The target was an ASCH domain-containing protein from Segatella.

Target sequence: MITVEDIQIKVYQLLKEKLKAVKLTGSVGYTRHDFTKEDVIILSKGSEGSSDLCAGSIVVNIHVPDIKRKKKDGSILYDINFPRLMEIRTATIEALNSYYNAEEGYNWVISHLDPATKEQDKDEHFFPVYLEIYIRHNK

Starting minibinder sequence: SVLARFRPRLAPFSPDQRRDIEFLFATFEHQGKLKREKGHLGMPAATQMKFFLDVAKTFSPRDRREFLRIFEEFSREIDAQ

A model of the two together, with the target as the first chain:
């Protein structure tokens, strides 16, 4: 039986290939190691079943460091890098859109998009992209 | 559920075809529920058609036509919820 984690690996493979042209300063992955880099991080939100369907969630978080500007007093102002966030999110949506695997019995849908969110205690913002994952019951 | 009401309409299809059609319909119904109850995006028509074609690609032309007819009726019923 395929799991949400198996599908998480497929999402990783697609993004790693499809985001090459975007040239992230960091990586596509599951965890972050350097918070000064651009990373695309794939998280599982779990699953639950019904008689007809197992549904789960994957969230793809697109992290981009803020733009640093030095003020006259020497302190640093950090601004959202909205153009870069949008560029990476557009490529991510294009890479993940409309996936259906009839043979293995799973699919996903981009279910909703949230606004850019300031990361707590870091000089970055991220865009979450939500996938609803569907897995066929073997009956 | 809407799928349960439609299940008898699938009797002419093979067991493998019925399994695949039921999975597609369950996906559509759950997405319809999320859109209605949680304000999610729903499935664009282009995505719905792509998923239909991915399921139907191994069907005979006759089975594909019948599947399309039932799919259109199912989609209308989901939208009416």

Nothing was measured in a laboratory: every structure and outcome came from computational prediction.

## Mutant 1: Phe51

Binder phenylalanine 51, which lay in helix 3 against target Ser98, Tyr99, Tyr100, Asn107 and Val109, was changed to serine. The mutant was predicted to bind far more weakly than the starting design, which remained the reference. Serine only grazed this patch, probably being too small and polar to replace the ring.

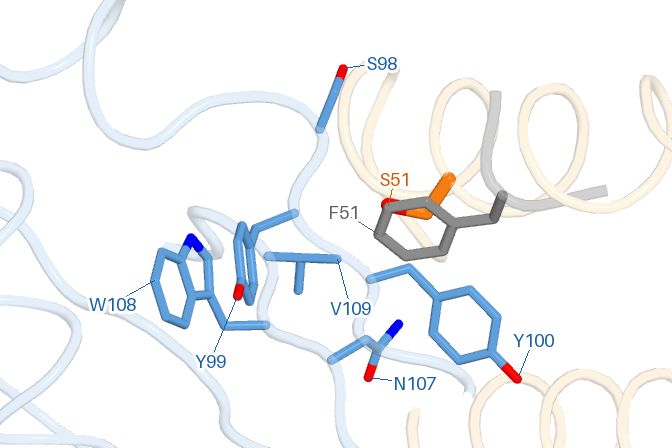
Binder phenylalanine 51 (gray) to serine (orange), with target residues including Tyr100 and Asn107 in blue. Dashes in these pictures mark polar contacts in a single prediction; a bond that most other predictions lack is treated as absent in the text.

## Mutant 2: Ala26 and Phe51

Binder alanine 26, touching target Leu53, became glutamate, and phenylalanine 51, on the Tyr100 patch, became arginine. The pair came out far behind in the prediction. Glu26 kept its contact. Arg51 hydrogen-bonded to target Asn107 and the Trp108 backbone but left Ser98, Tyr99 and Val109, suggesting that polar bonds could not replace broad packing.

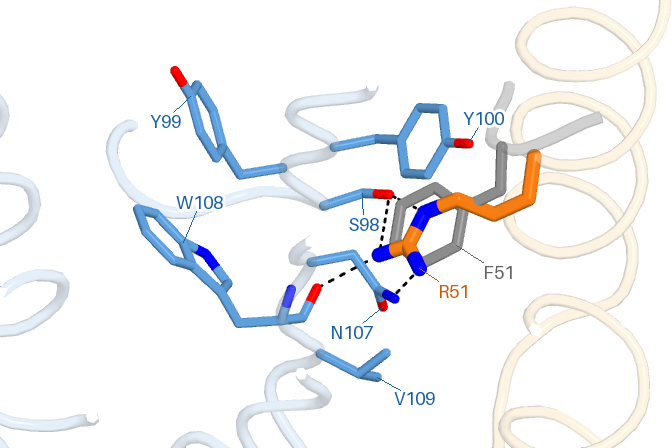
Phenylalanine 51 to arginine, with target Tyr100, Asn107 and Trp108.

## Mutant 3: Gly32

Binder glycine 32, a helix 2 residue without a steady target contact, was changed to alanine. The substitution was expected to enhance affinity, and this mutant became the reference. No contacts changed. Alanine favors helices more than glycine does, so it may have steadied this binding helix.

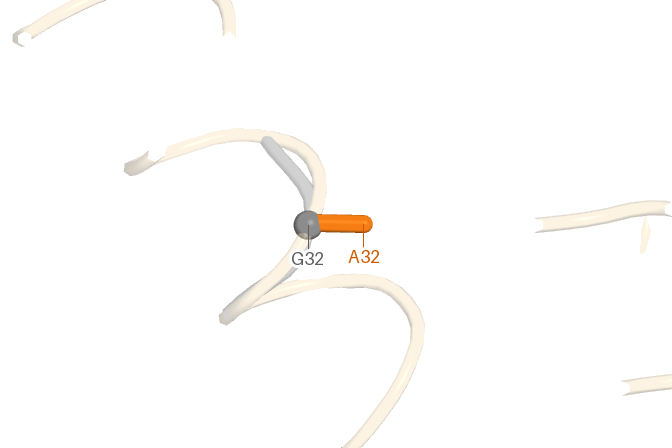
Glycine 32 to alanine, with no target residue close enough to draw.

## Mutant 4: His40 and Val55

Histidine 40, in a binder loop against target Ser111 and His112, became phenylalanine, and valine 55, against target Tyr100, became isoleucine. Predicted binding was much weaker. Phe40 added target Ile110, while Ile55 shifted to target Ala102. Binder Phe23 and Leu24 also lost target Tyr100, so disturbed packing there may have contributed.

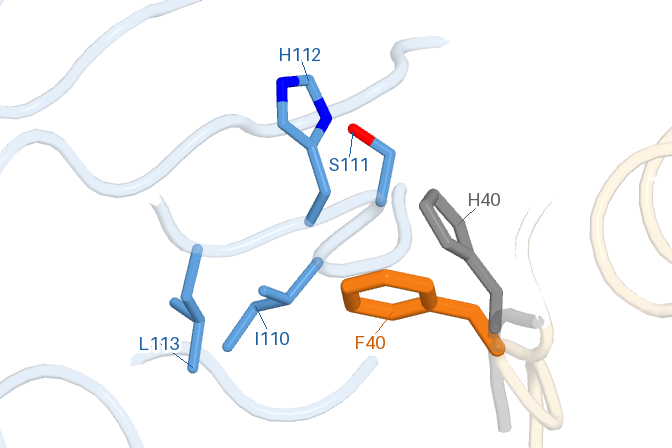
Histidine 40 to phenylalanine beside target Ile110, Ser111 and His112, with the old binder overlaid on the new pose.

## Mutant 5: Glu72

Binder glutamate 72, in helix 4 and lacking any steady target contact, was changed to arginine. Predicted affinity was essentially unchanged, and the substitution was not kept. Arginine found no partner either, which probably explained why the charge reversal was tolerated.

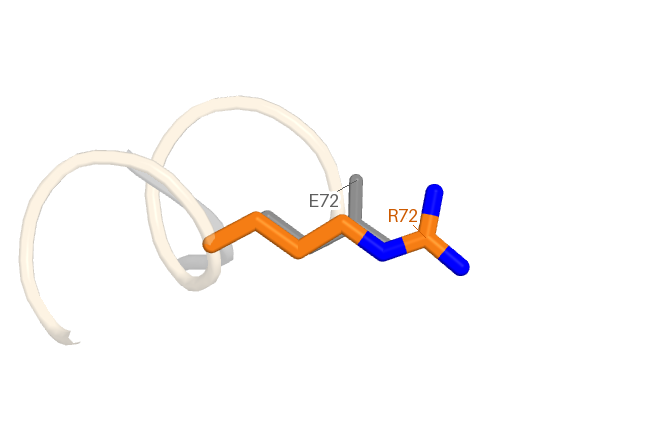
Glutamate 72 to arginine, with no target residue within drawing range.

## Mutant 6: Phe23

Binder phenylalanine 23 was changed to glutamate. From helix 2, its ring had touched target Leu53, Tyr100, Gly105, Tyr106, Tyr134, Ile135 and Arg136. The mutant fell far behind in the prediction and could not be placed reliably on the target. A charged group was probably a poor occupant of this largely nonpolar site.

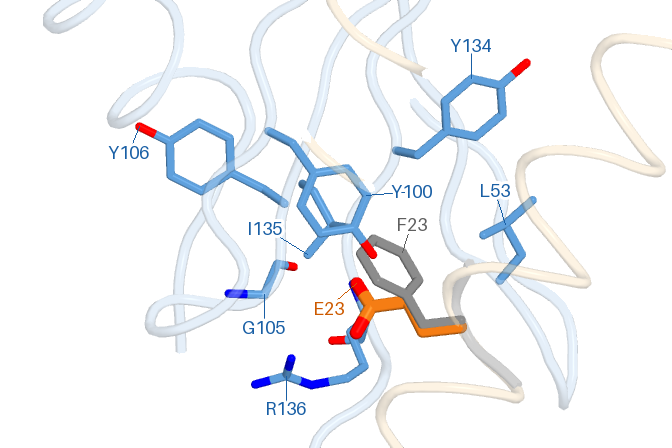
Phenylalanine 23 to glutamate, overlaid on the earlier pose among target Leu53, Tyr100, Tyr106 and Tyr134.

## Mutant 7: Thr47 and Phe51

Binder threonine 47, hydrogen-bonded to target Ser98, became aspartate, and phenylalanine 51, on the Tyr100 patch, became valine. Together they were expected to reduce affinity greatly. Asp47 kept the bond, but Val51 reached only target Tyr100, suggesting that position 51 needed size as well as hydrophobicity.

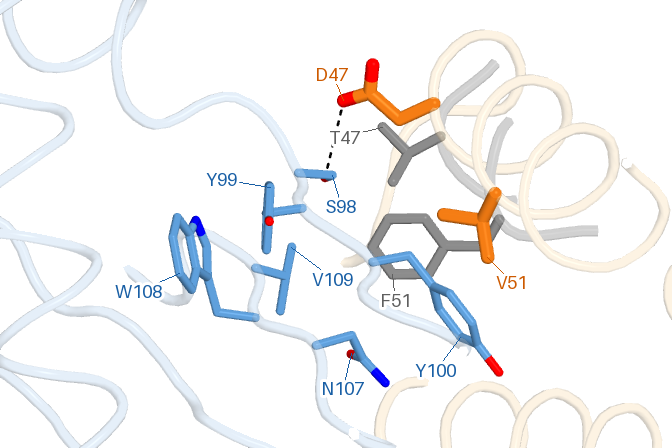
Phenylalanine 51 to valine and threonine 47 to aspartate, with target Ser98, Tyr100 and Asn107.

## Mutant 8: Leu24, Ala26 and Asp54

Binder leucine 24 was changed to tyrosine, and alanine 26 and aspartate 54 to glycine. Ala26 had touched target Leu53, and the others target Tyr100. The mutant was predicted to bind more weakly. Tyr24 made no steady contact, and the glycines only brushed the target. Lost packing and more flexible helices were both plausible causes.

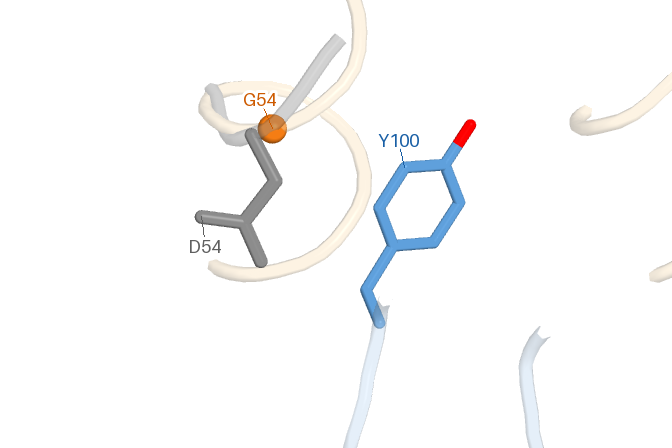
Aspartate 54 to glycine, with target Tyr100.

## Mutant 9: Arg19

Binder arginine 19, lying in helix 2 against the like-charged target Arg136, was changed to alanine. The mutant came out about level in the prediction, and the reference stood. Alanine scarcely reached Arg136, so relief from repulsion may have offset the lost packing.

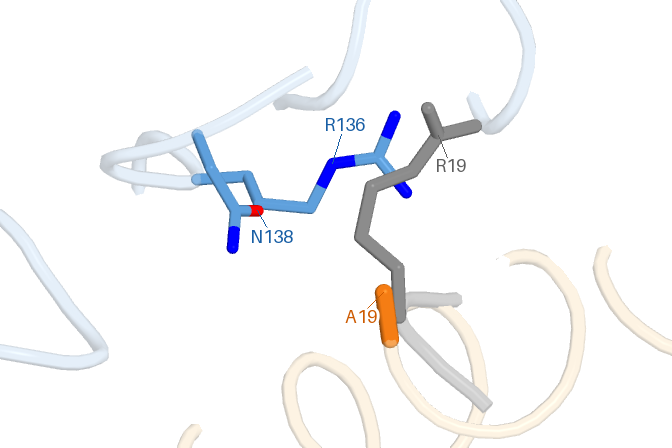
Arginine 19 to alanine, with target Arg136 and Asn138.

## Mutant 10: Thr27, His30 and Leu34

Along binder helix 2, threonine 27 was changed to isoleucine, histidine 30 to leucine and leucine 34 to lysine. Thr27 and His30 had hydrogen-bonded to target Asn107 and Tyr134, respectively, and Leu34 had touched target Glu132. Predicted affinity dropped sharply, and no reliable pose emerged. Neither isoleucine nor leucine can form side-chain hydrogen bonds, a possible cause.

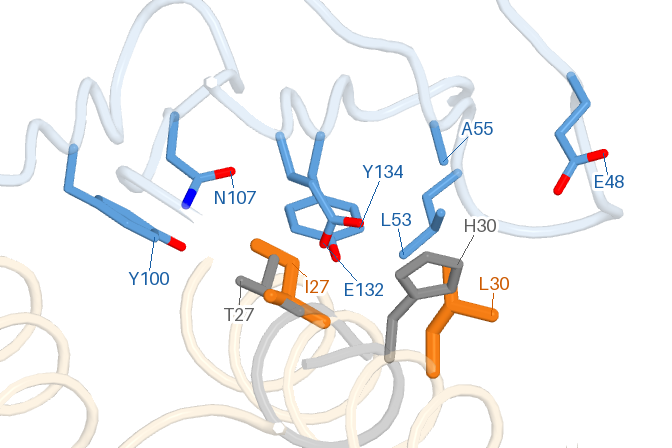
Histidine 30 to leucine and threonine 27 to isoleucine, with target Leu53, Asn107 and Tyr134.

## Mutant 11: His30, Leu34 and His40

Binder histidine 30 (on target Leu53 and Tyr134) became arginine, leucine 34 (on target Glu132) glutamine, and histidine 40 (on target Ser111 and His112) glycine. The prediction put this mutant far behind. Arg30 gained a salt bridge to target Glu48, and Gln34 hydrogen-bonded to target Glu132 and Tyr134. However, Gly40 lost contact and packing on target Val109 thinned, losses that may have outweighed the new bonds.

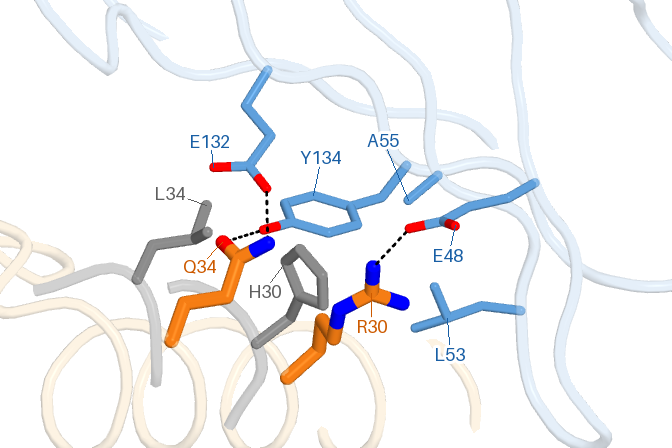
Histidine 30 to arginine and leucine 34 to glutamine, with target Glu48, Glu132 and Tyr134.

## Mutant 12: His40 and Asp54

Binder histidine 40, against target Ser111 and His112, was changed to arginine, and aspartate 54, against target Tyr100, to glutamate. Predicted to bind more tightly, this mutant became the reference. Both positions kept their partners, and Arg40 added a hydrogen bond to target His112. That bond may have helped, although neither substitution was tested alone.

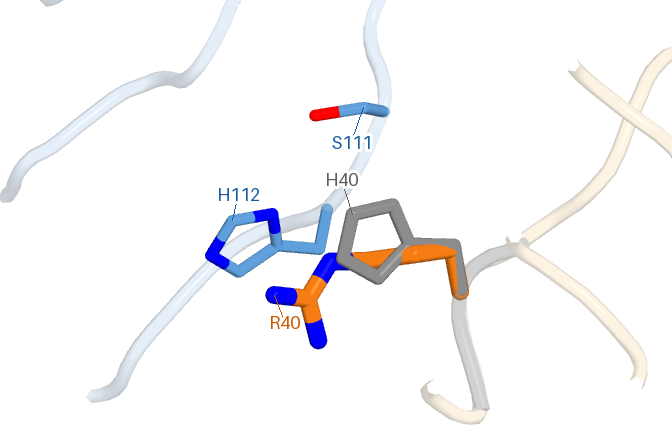
Histidine 40 to arginine, with target Ser111 and His112.

## Mutant 13: Gln31, Gln48 and Glu54

Binder glutamine 31, which touched target Val109 and hydrogen-bonded to Tyr134, became isoleucine. Glutamine 48, without a steady contact, became arginine, and glutamate 54, on target Tyr100, became isoleucine. The mutant came out ahead in the prediction and was adopted as the reference.

Ile31 rested on target Val109 and Ile54 on target Tyr100, while Arg48 stayed unengaged. The hydrogen bonds from binder positions 31 and 40 disappeared, so better nonpolar matching may have compensated, though no single substitution could be credited.

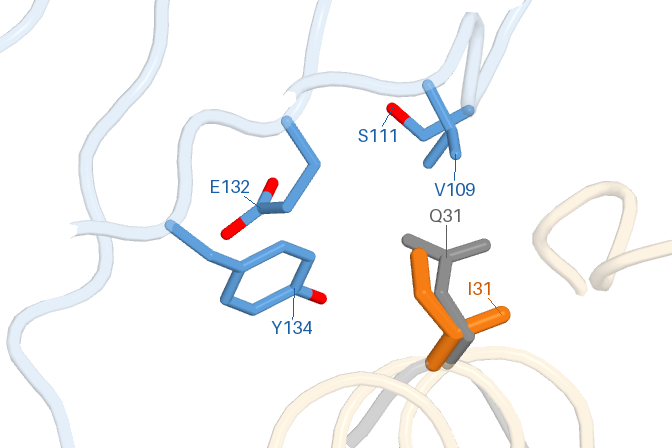
Glutamine 31 to isoleucine, with target Val109 and Tyr134.

## Mutant 14: Arg19, His30 and Phe51

Binder arginine 19 (beside target Arg136) was changed to alanine, histidine 30 (on target Ala55 and Tyr134) to threonine, and phenylalanine 51 (on the Tyr100 patch) to leucine. Much weaker binding was predicted, with no dependable pose. Because Ala19 had been tolerated earlier, losing one or both rings was the likelier cause.

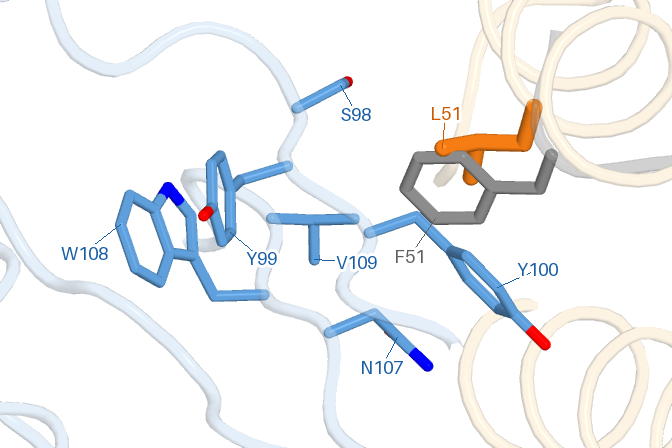
Phenylalanine 51 to leucine, with target Tyr100, Asn107 and Val109.

## Mutant 15: Leu3 and Leu24

Binder leucine 3, in helix 1 against target Asp52, became tryptophan, and leucine 24, against target Tyr100, became asparagine. The substitutions were expected to reduce affinity. Trp3 held no steady contact and Asn24 hardly reached Tyr100, suggesting that lost packing at either site mattered.

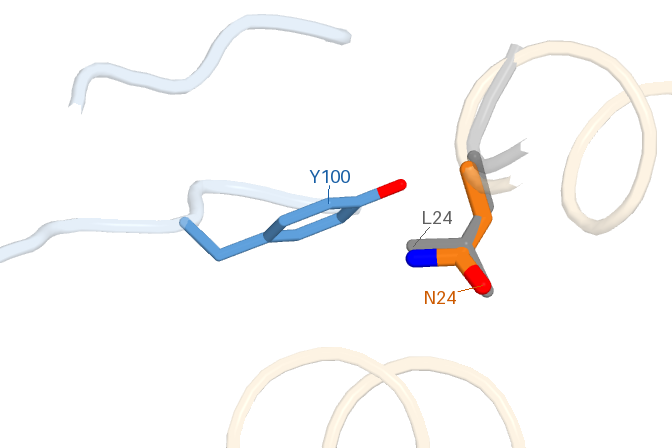
Leucine 24 to asparagine, with target Tyr100.

## Mutant 16: Ala26, His30 and Phe51

Binder alanine 26 (on target Leu53) was changed to glutamine, histidine 30 (on target Ala55 and Tyr134) to valine, and phenylalanine 51 (on the Tyr100 patch) to asparagine. The mutant trailed far behind in the prediction. Its placement was too uncertain to assign contacts, but removing two interface rings was a plausible cause.

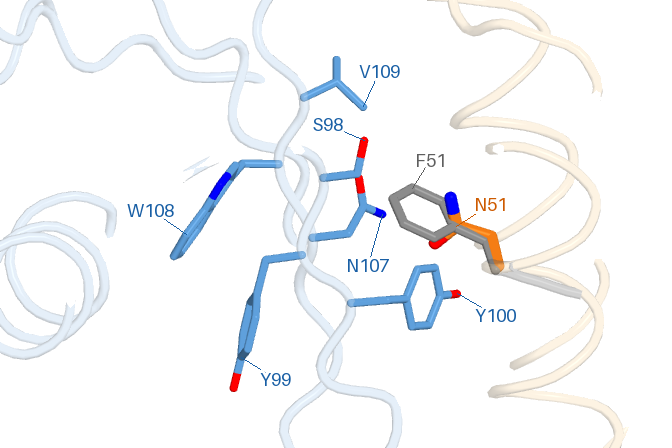
Phenylalanine 51 to asparagine, overlaid on the earlier pose beside target Tyr100, Asn107 and Val109.

## Mutant 17: Leu3, Leu24 and Ala26

Binder leucine 3 was changed to phenylalanine, leucine 24 to tyrosine and alanine 26 to glycine. They had touched target Asp52, Tyr100 and Leu53, respectively. Predicted binding weakened. Tyr24 kept its partner, but Phe3 lost contact and Gly26 nearly did. As in mutant 8, glycine may have cost both packing and helix stability.

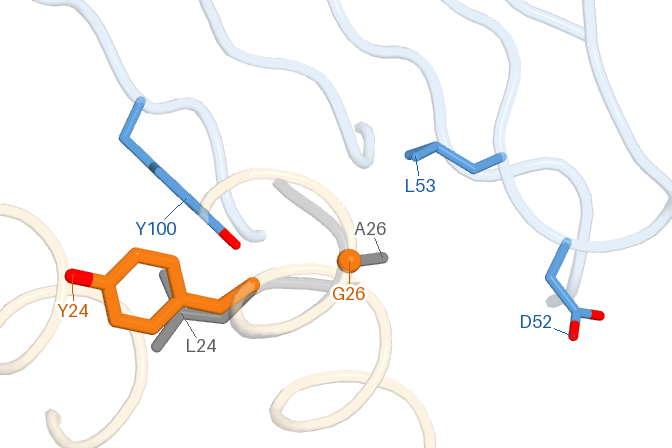
Leucine 24 to tyrosine and alanine 26 to glycine, with target Asp52, Leu53 and Tyr100.

## What the predictions favored

Mutant 13 was the best design and came out far ahead of the start in the prediction. It carried Ile31, Ala32, Arg40, Arg48 and Ile54.

Final sequence: SVLARFRPRLAPFSPDQRRDIEFLFATFEHIAKLKREKGRLGMPAATRMKFFLIVAKTFSPRDRREFLRIFEEFSREIDAQ

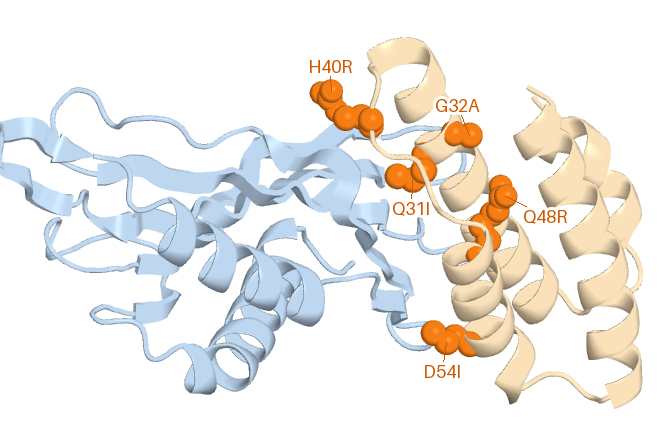
The final complex, with the target pale blue, the binder pale orange and side chains differing from the start as orange spheres.

The predictions favored a binder with two aromatic anchors: Phe23 among target Leu53, Tyr106 and Tyr134, and Phe51 across the strands bearing target Tyr100 and Val109. Around these, they favored aliphatic side chains at binder positions 24, 54 and 55 against target Tyr100, and at 31 against target Val109. The best design also kept hydrogen bonds from binder Thr27 and His30 to target Asn107 and Tyr134, with a long, polar Arg40 beside target His112. Most of these preferences were inferred from combined substitutions, and only the gain from alanine at 32 was isolated.

The changes to avoid were shrinking or charging an anchor, placing glycine at contact positions, and giving up broad packing in exchange for new polar bonds.